# Reading an antibody interface on a SnoaL-like domain, edit by edit

The target is a SnoaL-like domain-containing protein from Paracoccaceae, and the binder is an antibody Fv with a heavy and a light chain. Residues are numbered sequentially along each chain as shown.

Target sequence: MRETVSKYVQNIADALVAGDASSLGRFYRYPLAVFMNDSISVELNEEASVKIFYDRRETLLRSGVKDIETRVLEVKEETDGRLRVTADWNFLTESRRVIAQNKLRYFCRVETDGELTIEIIEFLERNMGSMPDLMESVSRLH

Starting design: VH: EVQLVESGGGLVKPGGSLRLSCAASGYTFSTYSIHWVRQAPGKGLEWIGYIYPSEGYKHYNEKFKTRFTISVDKAKNSAYLQMNSLRAEDTAVYYCTRLGDLSFAFAYWGQGTLVTVSS VL: DIQMTQSPSSLSASVGDRVTITCRASEDISGLLAWYQQKPGKVPKLLIYDADILETGVPSRFSGTGSGTDYTLTISSLQPEDVATYFCQQYTNHPYTFGQGTKLEIK

Co-folded model of the target and the binder:
Amino acid sequence: MRETVSKYVQNIADALVAGDASSLGRFYRYPLAVFMNDSISVELNEEASVKIFYDRRETLLRSGVKDIETRVLEVKEETDGRLRVTADWNFLTESRRVIAQNKLRYFCRVETDGELTIEIIEFLERNMGSMPDLMESVSRLH
Amino acid sequence: EVQLVESGGGLVKPGGSLRLSCAASGYTFSTYSIHWVRQAPGKGLEWIGYIYPSEGYKHYNEKFKTRFTISVDKAKNSAYLQMNSLRAEDTAVYYCTRLGDLSFAFAYWGQGTLVTVSS
Amino acid sequence: DIQMTQSPSSLSASVGDRVTITCRASEDISGLLAWYQQKPGKVPKLLIYDADILETGVPSRFSGTGSGTDYTLTISSLQPEDVATYFCQQYTNHPYTFGQGTKLEIK
Repeated sequence: MRETVSKYVQNIADALVAGDASSLGRFYRYPLAVFMNDSISVELNEEASVKIFYDRRETLLRSGVKDIETRVLEVKEETDGRLRVTADWNFLTESRRVIAQNKLRYFCRVETDGELTIEIIEFLERNMGSMPDLMESVSRLH
Repeated sequence: EVQLVESGGGLVKPGGSLRLSCAASGYTFSTYSIHWVRQAPGKGLEWIGYIYPSEGYKHYNEKFKTRFTISVDKAKNSAYLQMNSLRAEDTAVYYCTRLGDLSFAFAYWGQGTLVTVSS
Repeated sequence: DIQMTQSPSSLSASVGDRVTITCRASEDISGLLAWYQQKPGKVPKLLIYDADILETGVPSRFSGTGSGTDYTLTISSLQPEDVATYFCQQYTNHPYTFGQGTKLEIK
């Protein structure tokens, strides 16, 4: 289970880096709730997420990030059968230096075929590097 | 004002191909998805798929994915539906649609173009 | 696929009657539901989106309500020009799907 979840989370990050928007129809269940600091946003359906996906990728490219490495810290089954997943996203330059980190919590639905879909995303921590304005843009990536 | 105009419908034999066009005007074409929806005579509505013109991203109803292709020409503010291996059950009025300014519902419809697949 | 089931399939009512049409989704669609009117020989017209928001230019006798899996379109006082087939549609998850339609006639 933890290895399957780790691959799932890394695939999401890889799709963002690659610009592969087909991930939005495969890895998410809509409406998708995103909790950031003191705000909530809702991506109502795939069409809403497609615009956001490409905007986030543009931000990623402008920041100098070349790769994202994820690390699953915790996988816990909730009483309603959902999986709660805590993970780090480490944002890497071409030289492999970590310039930003997000700590995220996902609430995943387990589909009947065993595939996972994210319904809720919660940003827990953001660690900015030496360039706070650039890192603030990157810190909204999930 | 937003306008969508379909064209290219007609009579085609089973196994044939046809390309439908949707000419869009009155808005910034690249910023809204274009959807294709069909209606067989006297029947309900069926969603075919969409394209997001600025990036070219598409999503198809799996029922049509192997035979139908959606594309755009941004210079002409136009979307296309290429239909291959047509069958009698593909006989329908085909519409292009656009989402509302404030909603993800189909607020704008073209007049439709009739495709008849018959021997 | 999310199946949308409308009830009734057809009905006849008199001018001035209150008319109610229902739509049931096979799973929770979170209020991302539209109602369309299609008059004979015409293209579909959006009446209501997000379950209860009236599209601009639609008469106020039309209203929508519902949540989860159960949704309702109401015409508070039926007019002769309301003769049409009415469709519900969900747009929460692909493929987007429509109800089979409800044909409304005047007695």

All the structures and binding outcomes here are computed predictions; none has been measured.

## The light-chain third loop, beside R29 and Y30

Trial 1 makes one edit to the starting design, light-chain N93D. For this variant, we'd expect binding to be far weaker than the current lead's, so the starting design stays in place. Light-chain N93 sits in the third loop, where it packs against the target's R29 and Y30 and its side chain hydrogen-bonds to the backbone of Y30. With aspartate there, the prediction no longer settles on a reliable placement. Aspartate is close to asparagine in size but swaps a neutral amide for a negative charge, so the likely loss is the amide's hydrogen bonding. The nearby positive charge of the target's R29 evidently doesn't make up for it.

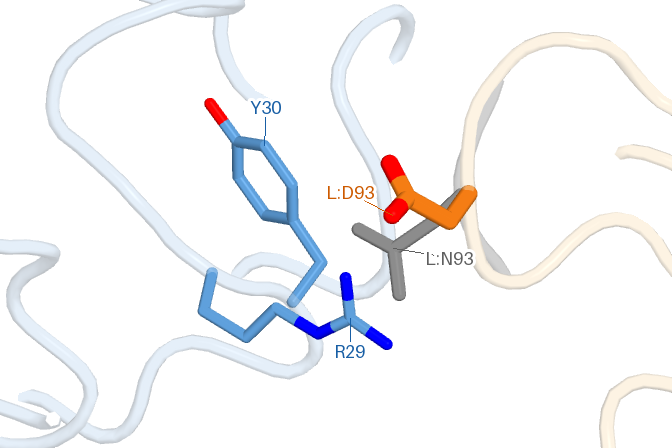
Light-chain N93D beside target residues R29 and Y30, with the old side chain in gray, the new one in orange and the target in blue; the variant is laid onto the earlier design's pose. Throughout, dashed lines are the polar contacts of just the one model drawn; the description keeps to bonds found in a majority of the models.

## Around P31, L44 and E47

Trial 2 combines three edits: heavy-chain F104Y, light-chain S30Y and light-chain L32F. With all three, the predicted affinity of the binder for the target rises, and this variant becomes the current lead. Heavy-chain Y104, in the third loop, keeps the packing that F104 had on the target's L44, N45, E47 and A48. Light-chain Y30 still packs on the target's P31, as serine did, and light-chain F32 now reaches P31 as well as L44. Elsewhere, heavy-chain H35 starts to pack on E47. More aromatic surface against a proline and a leucine is a plausible source of the gain, but the three edits can't be separated here.

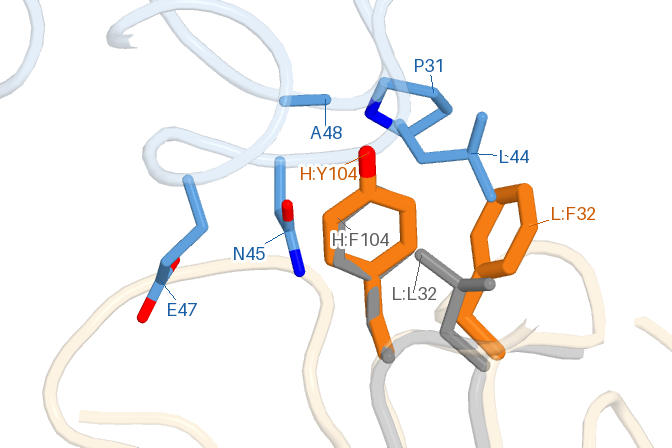
Heavy-chain F104Y and light-chain L32F, shown with target residues P31, L44, N45, E47 and A48.

Trial 3 is a single edit, heavy-chain Y104N. With it, binding is predicted to weaken greatly, and the current lead stays. Y104 packs on four target residues: L44, N45, E47 and A48. Asparagine keeps only faint contact with L44 and N45 and loses the other two. It is smaller than tyrosine and has no aromatic ring, so it probably leaves much of this surface uncovered.

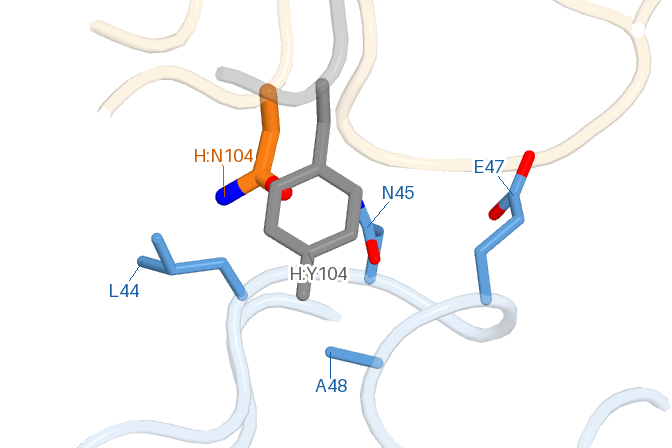
Heavy-chain Y104N, shown with target residues L44, N45, E47 and A48.

Trial 4 edits the heavy chain's first loop, with S33G. In this variant, the modelled interaction with the target is preserved, at about the same strength, and the current lead is kept. Heavy-chain S33 has only a slight contact with the target's E47, and glycine, with no side chain beyond a hydrogen, has no steady contact at all. There is little to lose here, which would account for the flat result.

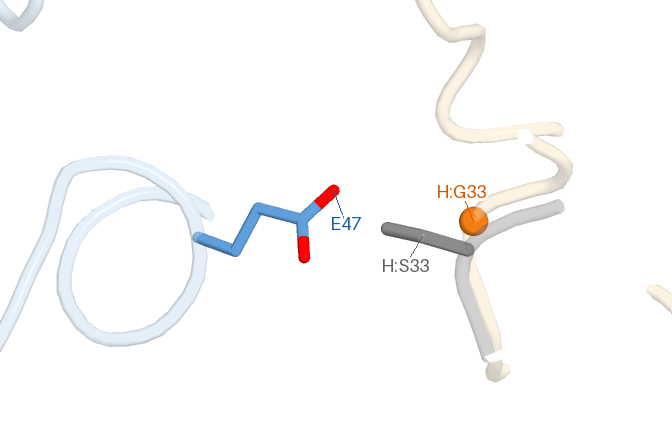
Heavy-chain S33G, shown with target residue E47.

## The paired glutamates, E46 and E47

Trial 5 brings together heavy-chain H59K, light-chain Y30F and light-chain Y91H. In terms of predicted binding, the trio is a long step backward from the current lead, which remains. In the lead, heavy-chain H59 packs on and hydrogen-bonds to the target's E46, light-chain Y30 packs on P31, and the backbone of light-chain Y91 hydrogen-bonds to N45. None of these contacts can be read with confidence in the variant. A lysine near a glutamate looks attractive on charge alone, yet it doesn't rescue this combination. Which edit does the damage can't be told.

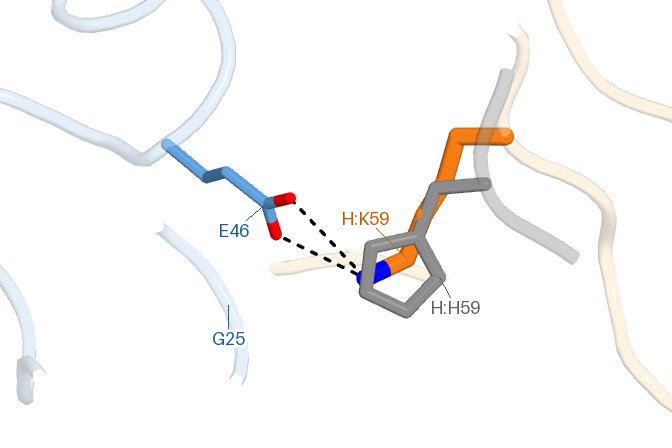
Heavy-chain H59K, shown with target residues G25 and E46.

Trial 6 combines heavy-chain Y50F, heavy-chain E55D and light-chain Y91V. If you make these edits in this binder, predicted binding to the target goes down sharply, and the lead is unchanged. Heavy-chain Y50, in the second loop, packs on both E46 and E47 and hydrogen-bonds to E46. Phenylalanine keeps the ring but lacks the hydroxyl, so that hydrogen bond is a likely casualty. Heavy-chain E55 packs on the target's Y54, and aspartate is one carbon shorter. The variant has no dependable predicted pose, so the blame can't be divided among the three.

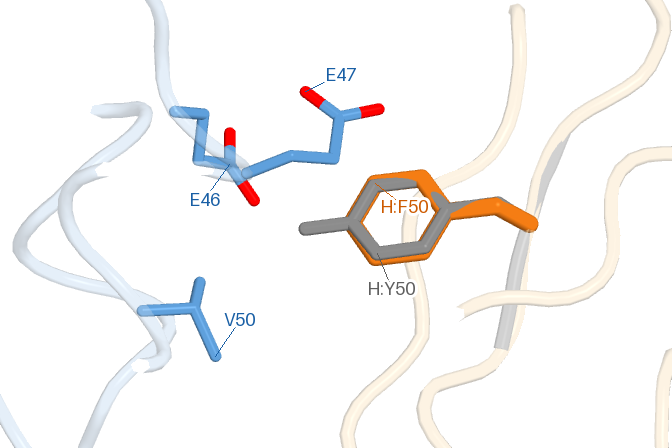
Heavy-chain Y50F beside target residues E46, E47 and V50, with the variant laid onto the earlier design's pose.

Trial 7 joins heavy-chain L99I, heavy-chain Y104L and light-chain Y91R. For this variant, we'd expect binding to be much weaker than the current lead's, and the lead stands. Light-chain R91 keeps the backbone hydrogen bond to N45 and adds a salt bridge with the target's E47, and heavy-chain S33 now packs on E47 too. Against that, heavy-chain L104 holds on to L44 alone, and heavy-chain I99 makes only slight contact with E47. Light-chain H94 loses its hydrogen bond to E47, and light-chain Y96 loses those to N45 and E47. One new salt bridge seems a poor trade for so many lost contacts, though the edits came as a set.

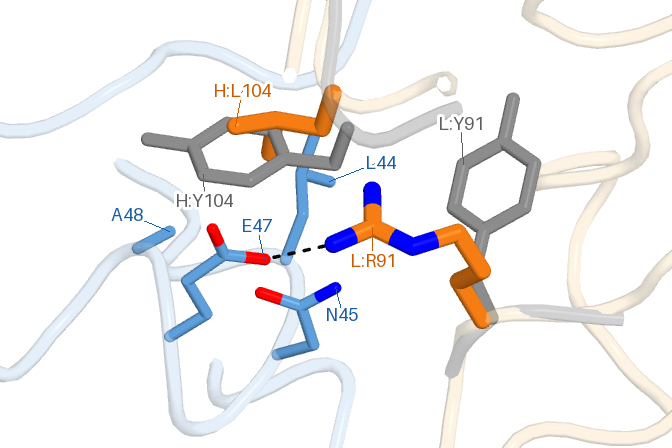
Heavy-chain Y104L and light-chain Y91R, shown with target residues L44, N45, E47 and A48.

Trial 8 is light-chain H94K alone. With this edit, the predicted affinity of the binder for the target falls steeply, and the current lead stays. Light-chain H94 hydrogen-bonds to both E46 and E47 and packs on E46. Lysine carries a positive charge, which should suit two glutamates, but its placement can't be predicted with any confidence. A long, flexible chain is probably a poor stand-in for histidine's compact aromatic ring, which can pack and hydrogen-bond at once.

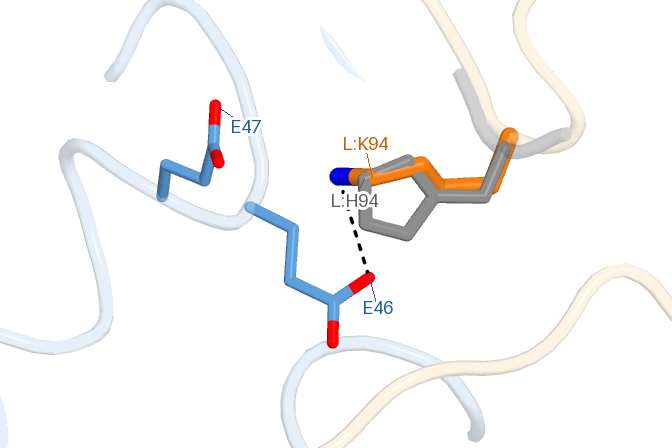
Light-chain H94K, shown with target residues E46 and E47.

## The light-chain first loop, against P31

Trial 9 tests light-chain Y30I by itself. With it, binding is predicted to weaken by a wide margin, and the lead doesn't change. Light-chain Y30 packs on the target's P31. Isoleucine is also hydrophobic, but it is smaller and has no ring, and no trustworthy pose emerges for the variant. The inference is that P31 favors a broad aromatic partner over a merely greasy one.

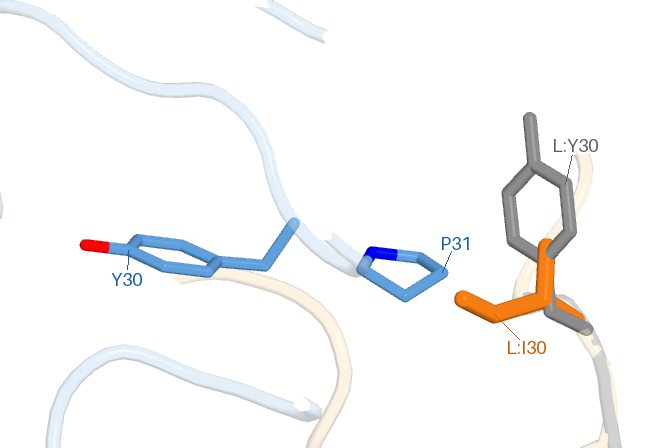
Light-chain Y30I beside target residues Y30 and P31, with the variant laid onto the earlier design's pose.

## The glutamates again, from both chains

Trial 10 pairs two arginines, heavy-chain Y50R and heavy-chain H59R, with light-chain Y96L. In this variant, the modelled interaction with the target is badly weakened, and the current lead is retained. Heavy-chain Y50 and H59 both pack on and hydrogen-bond to E46, with Y50 also packing on E47. Light-chain Y96 packs on E47 and hydrogen-bonds to N45 and E47, which leucine's side chain cannot do. The arginines bring charge but give up the original rings. Nothing in the variant's interface can be placed reliably, and the three effects can't be separated.

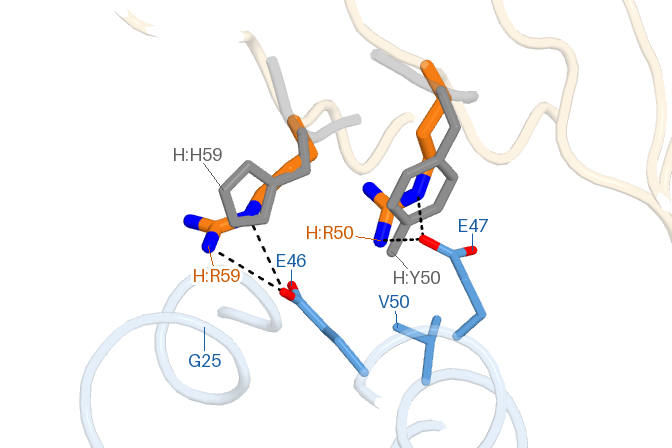
Heavy-chain Y50R and H59R, shown with target residues G25, E46, E47 and V50.

Trial 11 returns to the heavy chain's first loop with a single edit, S33V. In terms of predicted binding, it is an improvement over the current lead, and it becomes the new one. Where serine has only a slight contact with the target's E47, valine packs on it. Heavy-chain Y57 gives up its packing on E46 in the process. Valine is larger and less polar than serine, so it probably fills space here that serine leaves open.

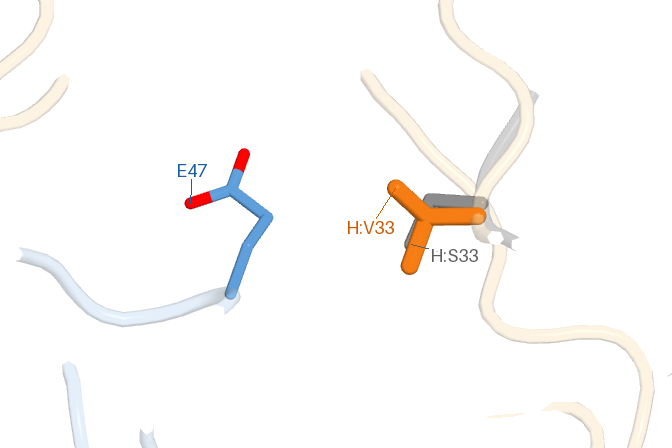
Heavy-chain S33V, shown with target residue E47.

## From Y54 across to P31 and L44

Trial 12 combines heavy-chain E55F, light-chain F32V and light-chain N93F. If you make these edits in this binder, predicted binding to the target goes down a great deal, and the lead holds. Heavy-chain E55 packs on the target's Y54, light-chain F32 packs on P31 and L44, and light-chain N93 packs on R29 and Y30 while its side chain hydrogen-bonds to the backbone of Y30. Phenylalanine at light-chain 93 can't make that side-chain bond, which is one likely cost. The variant's pose is too uncertain to say more.

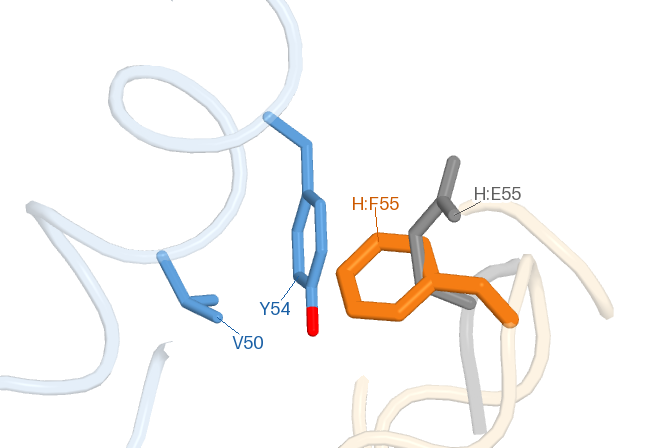
Heavy-chain E55F beside target residues V50 and Y54, with the variant laid onto the earlier design's pose.

Trial 13 makes light-chain F32V on its own. For this variant, we'd expect binding to be stronger than the current lead's, and it takes over as lead. The contacts don't explain why: phenylalanine packs on the target's P31 and L44, while valine only grazes L44. Relief of crowding by the smaller side chain is possible, but nothing in the contacts shows it. The result does suggest that F32V alone isn't what sinks the previous combination.

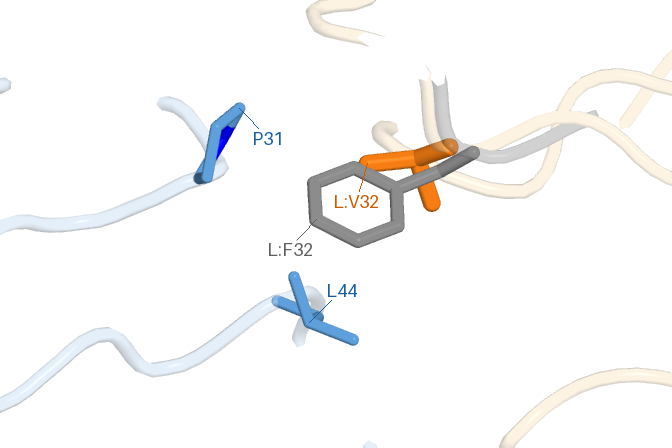
Light-chain F32V, shown with target residues P31 and L44.

Trial 14 groups heavy-chain T31D, light-chain Y30W and light-chain Y96F. With these edits, the predicted affinity of the binder for the target stays about where it was, and the current lead is kept. Heavy-chain position 31 has no steady target contact before or after. Light-chain W30 still packs on P31, another aromatic ring in the same role. Light-chain F96 keeps its packing on E47 and adds N45, but loses the hydrogen bonds to both, and heavy-chain Y57 loses its bond to E46. In return, the side chain of light-chain T92 hydrogen-bonds to the backbones of the target's Y30 and L44, and light-chain V32 packs on L44. Gains and losses appear to balance.

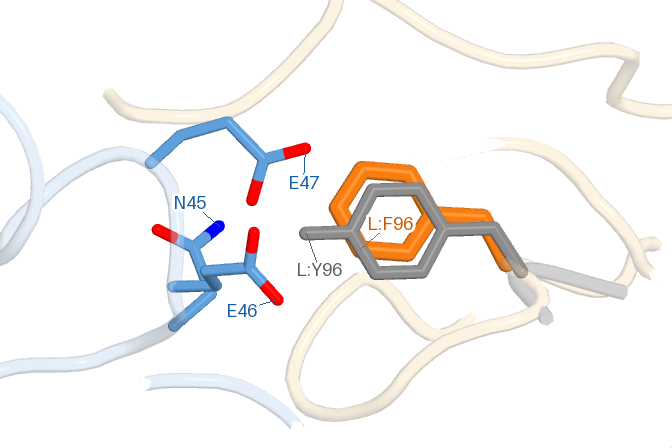
Light-chain Y96F, shown with target residues N45, E46 and E47.

## Heavy-chain 104 and its light-chain neighbors

Trial 15 is heavy-chain Y104Q. With it, binding is predicted to hold steady, and the lead remains. Glutamine gives up tyrosine's packing on E47 but packs on L44, N45 and A48, and its side chain hydrogen-bonds to the backbone of A48. Light-chain V32 also packs on L44. Glutamine is longer than the asparagine of trial 3, which may be why it covers more of this surface.

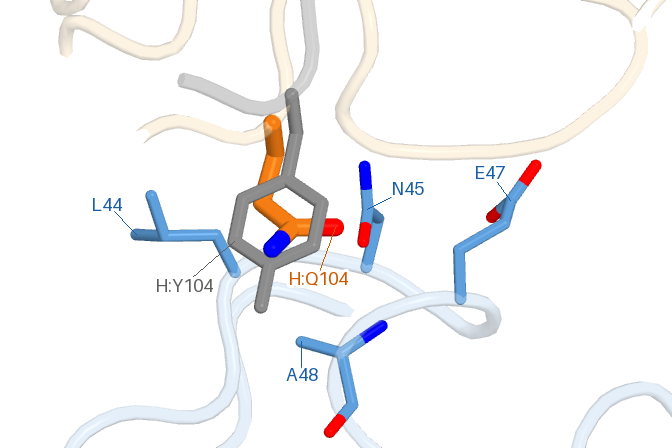
Heavy-chain Y104Q, shown with target residues L44, N45, E47 and A48.

Trial 16 combines heavy-chain V33L, light-chain V32G and light-chain T92Y. In this variant, the modelled interaction with the target is severely weakened, and the lead stays. Heavy-chain L33 still packs on E47, and light-chain G32 still grazes L44. Light-chain Y92 packs on the target's Y30, and its side chain hydrogen-bonds to that residue's backbone. The losses are elsewhere: heavy-chain H35 no longer packs on E47, and heavy-chain Y50 loses both its packing on E46 and its hydrogen bond to it. Those losses fit the drop, but can't be traced to one edit.

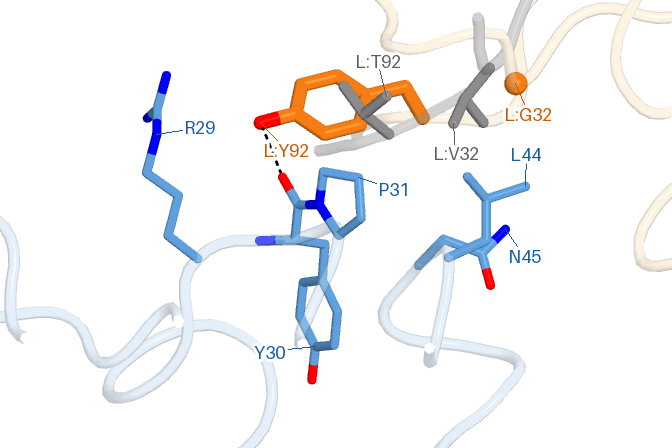
Light-chain T92Y and V32G, shown with target residues R29, Y30, P31, L44 and N45.

Trial 17 is light-chain Y30R. In terms of predicted binding, it is a plain step backward from the current lead, which is kept. Arginine still packs on P31, its side chain hydrogen-bonds to that residue's backbone, and it forms a salt bridge with the target's E119. Light-chain V32 and T92 gain contacts as well, while heavy-chain Y104 loses its packing on E47. That one loss hardly accounts for the result, so the contacts leave it largely unexplained.

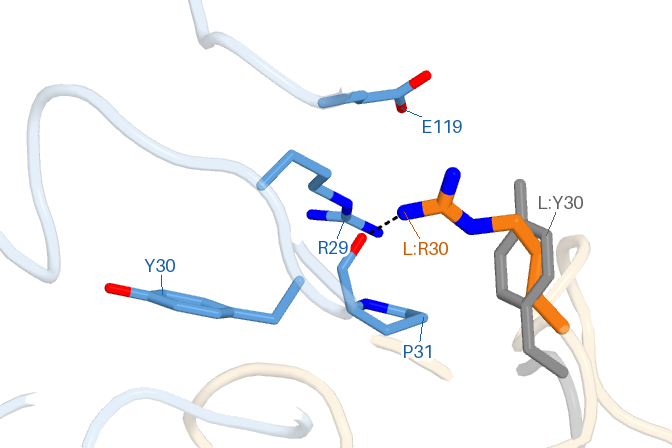
Light-chain Y30R, shown with target residues R29, Y30, P31 and E119.

## The overall best design

The best design is the lead set in trial 13. It differs from the start by heavy-chain S33V and F104Y and light-chain S30Y and L32V, and its predicted binding is far stronger than the starting design's.

Best design: VH: EVQLVESGGGLVKPGGSLRLSCAASGYTFSTYVIHWVRQAPGKGLEWIGYIYPSEGYKHYNEKFKTRFTISVDKAKNSAYLQMNSLRAEDTAVYYCTRLGDLSYAFAYWGQGTLVTVSS VL: DIQMTQSPSSLSASVGDRVTITCRASEDIYGVLAWYQQKPGKVPKLLIYDADILETGVPSRFSGTGSGTDYTLTISSLQPEDVATYFCQQYTNHPYTFGQGTKLEIK

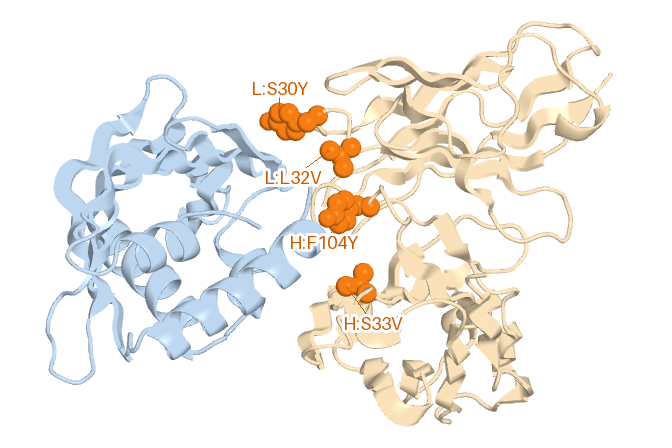
The whole final complex, with the target in pale blue, the binder in pale orange and the side chains that differ from the start as orange spheres.

## What this target wants from a binder

The predictions favor a binder built around the target's E46 and E47, met by neutral or aromatic side chains that both pack and hydrogen-bond. Heavy-chain Y50 and H59 and light-chain H94 and Y96 do this work. Extra positive charge is no shortcut: lysine at light-chain 94 fails on its own, and the lysine and arginines tried at heavy-chain 50 and 59 and light-chain 91 all sit in losing combinations, where their share of the blame is unknown.

Beside E47, heavy-chain 33 favors valine, with serine and glycine about equal behind it; leucine was seen only in a losing group. Heavy-chain 104 needs reach across N45 and A48. Tyrosine and glutamine do about equally well, while asparagine falls far short.

At P31, light-chain 30 favors tyrosine. Tryptophan appears in a combination that holds steady, whereas isoleucine and arginine each lose ground alone. Light-chain 32 favors valine over phenylalanine, for reasons the contacts don't show.

Light-chain 93 should stay asparagine, whose side chain hydrogen-bonds to the backbone of the target's Y30; aspartate alone is costly. Heavy-chain E55, against the target's Y54, is best left alone for now, since both replacements came in losing sets. So did every change at light-chain 91, whose bond to N45 comes from its backbone, so its side-chain preference remains open.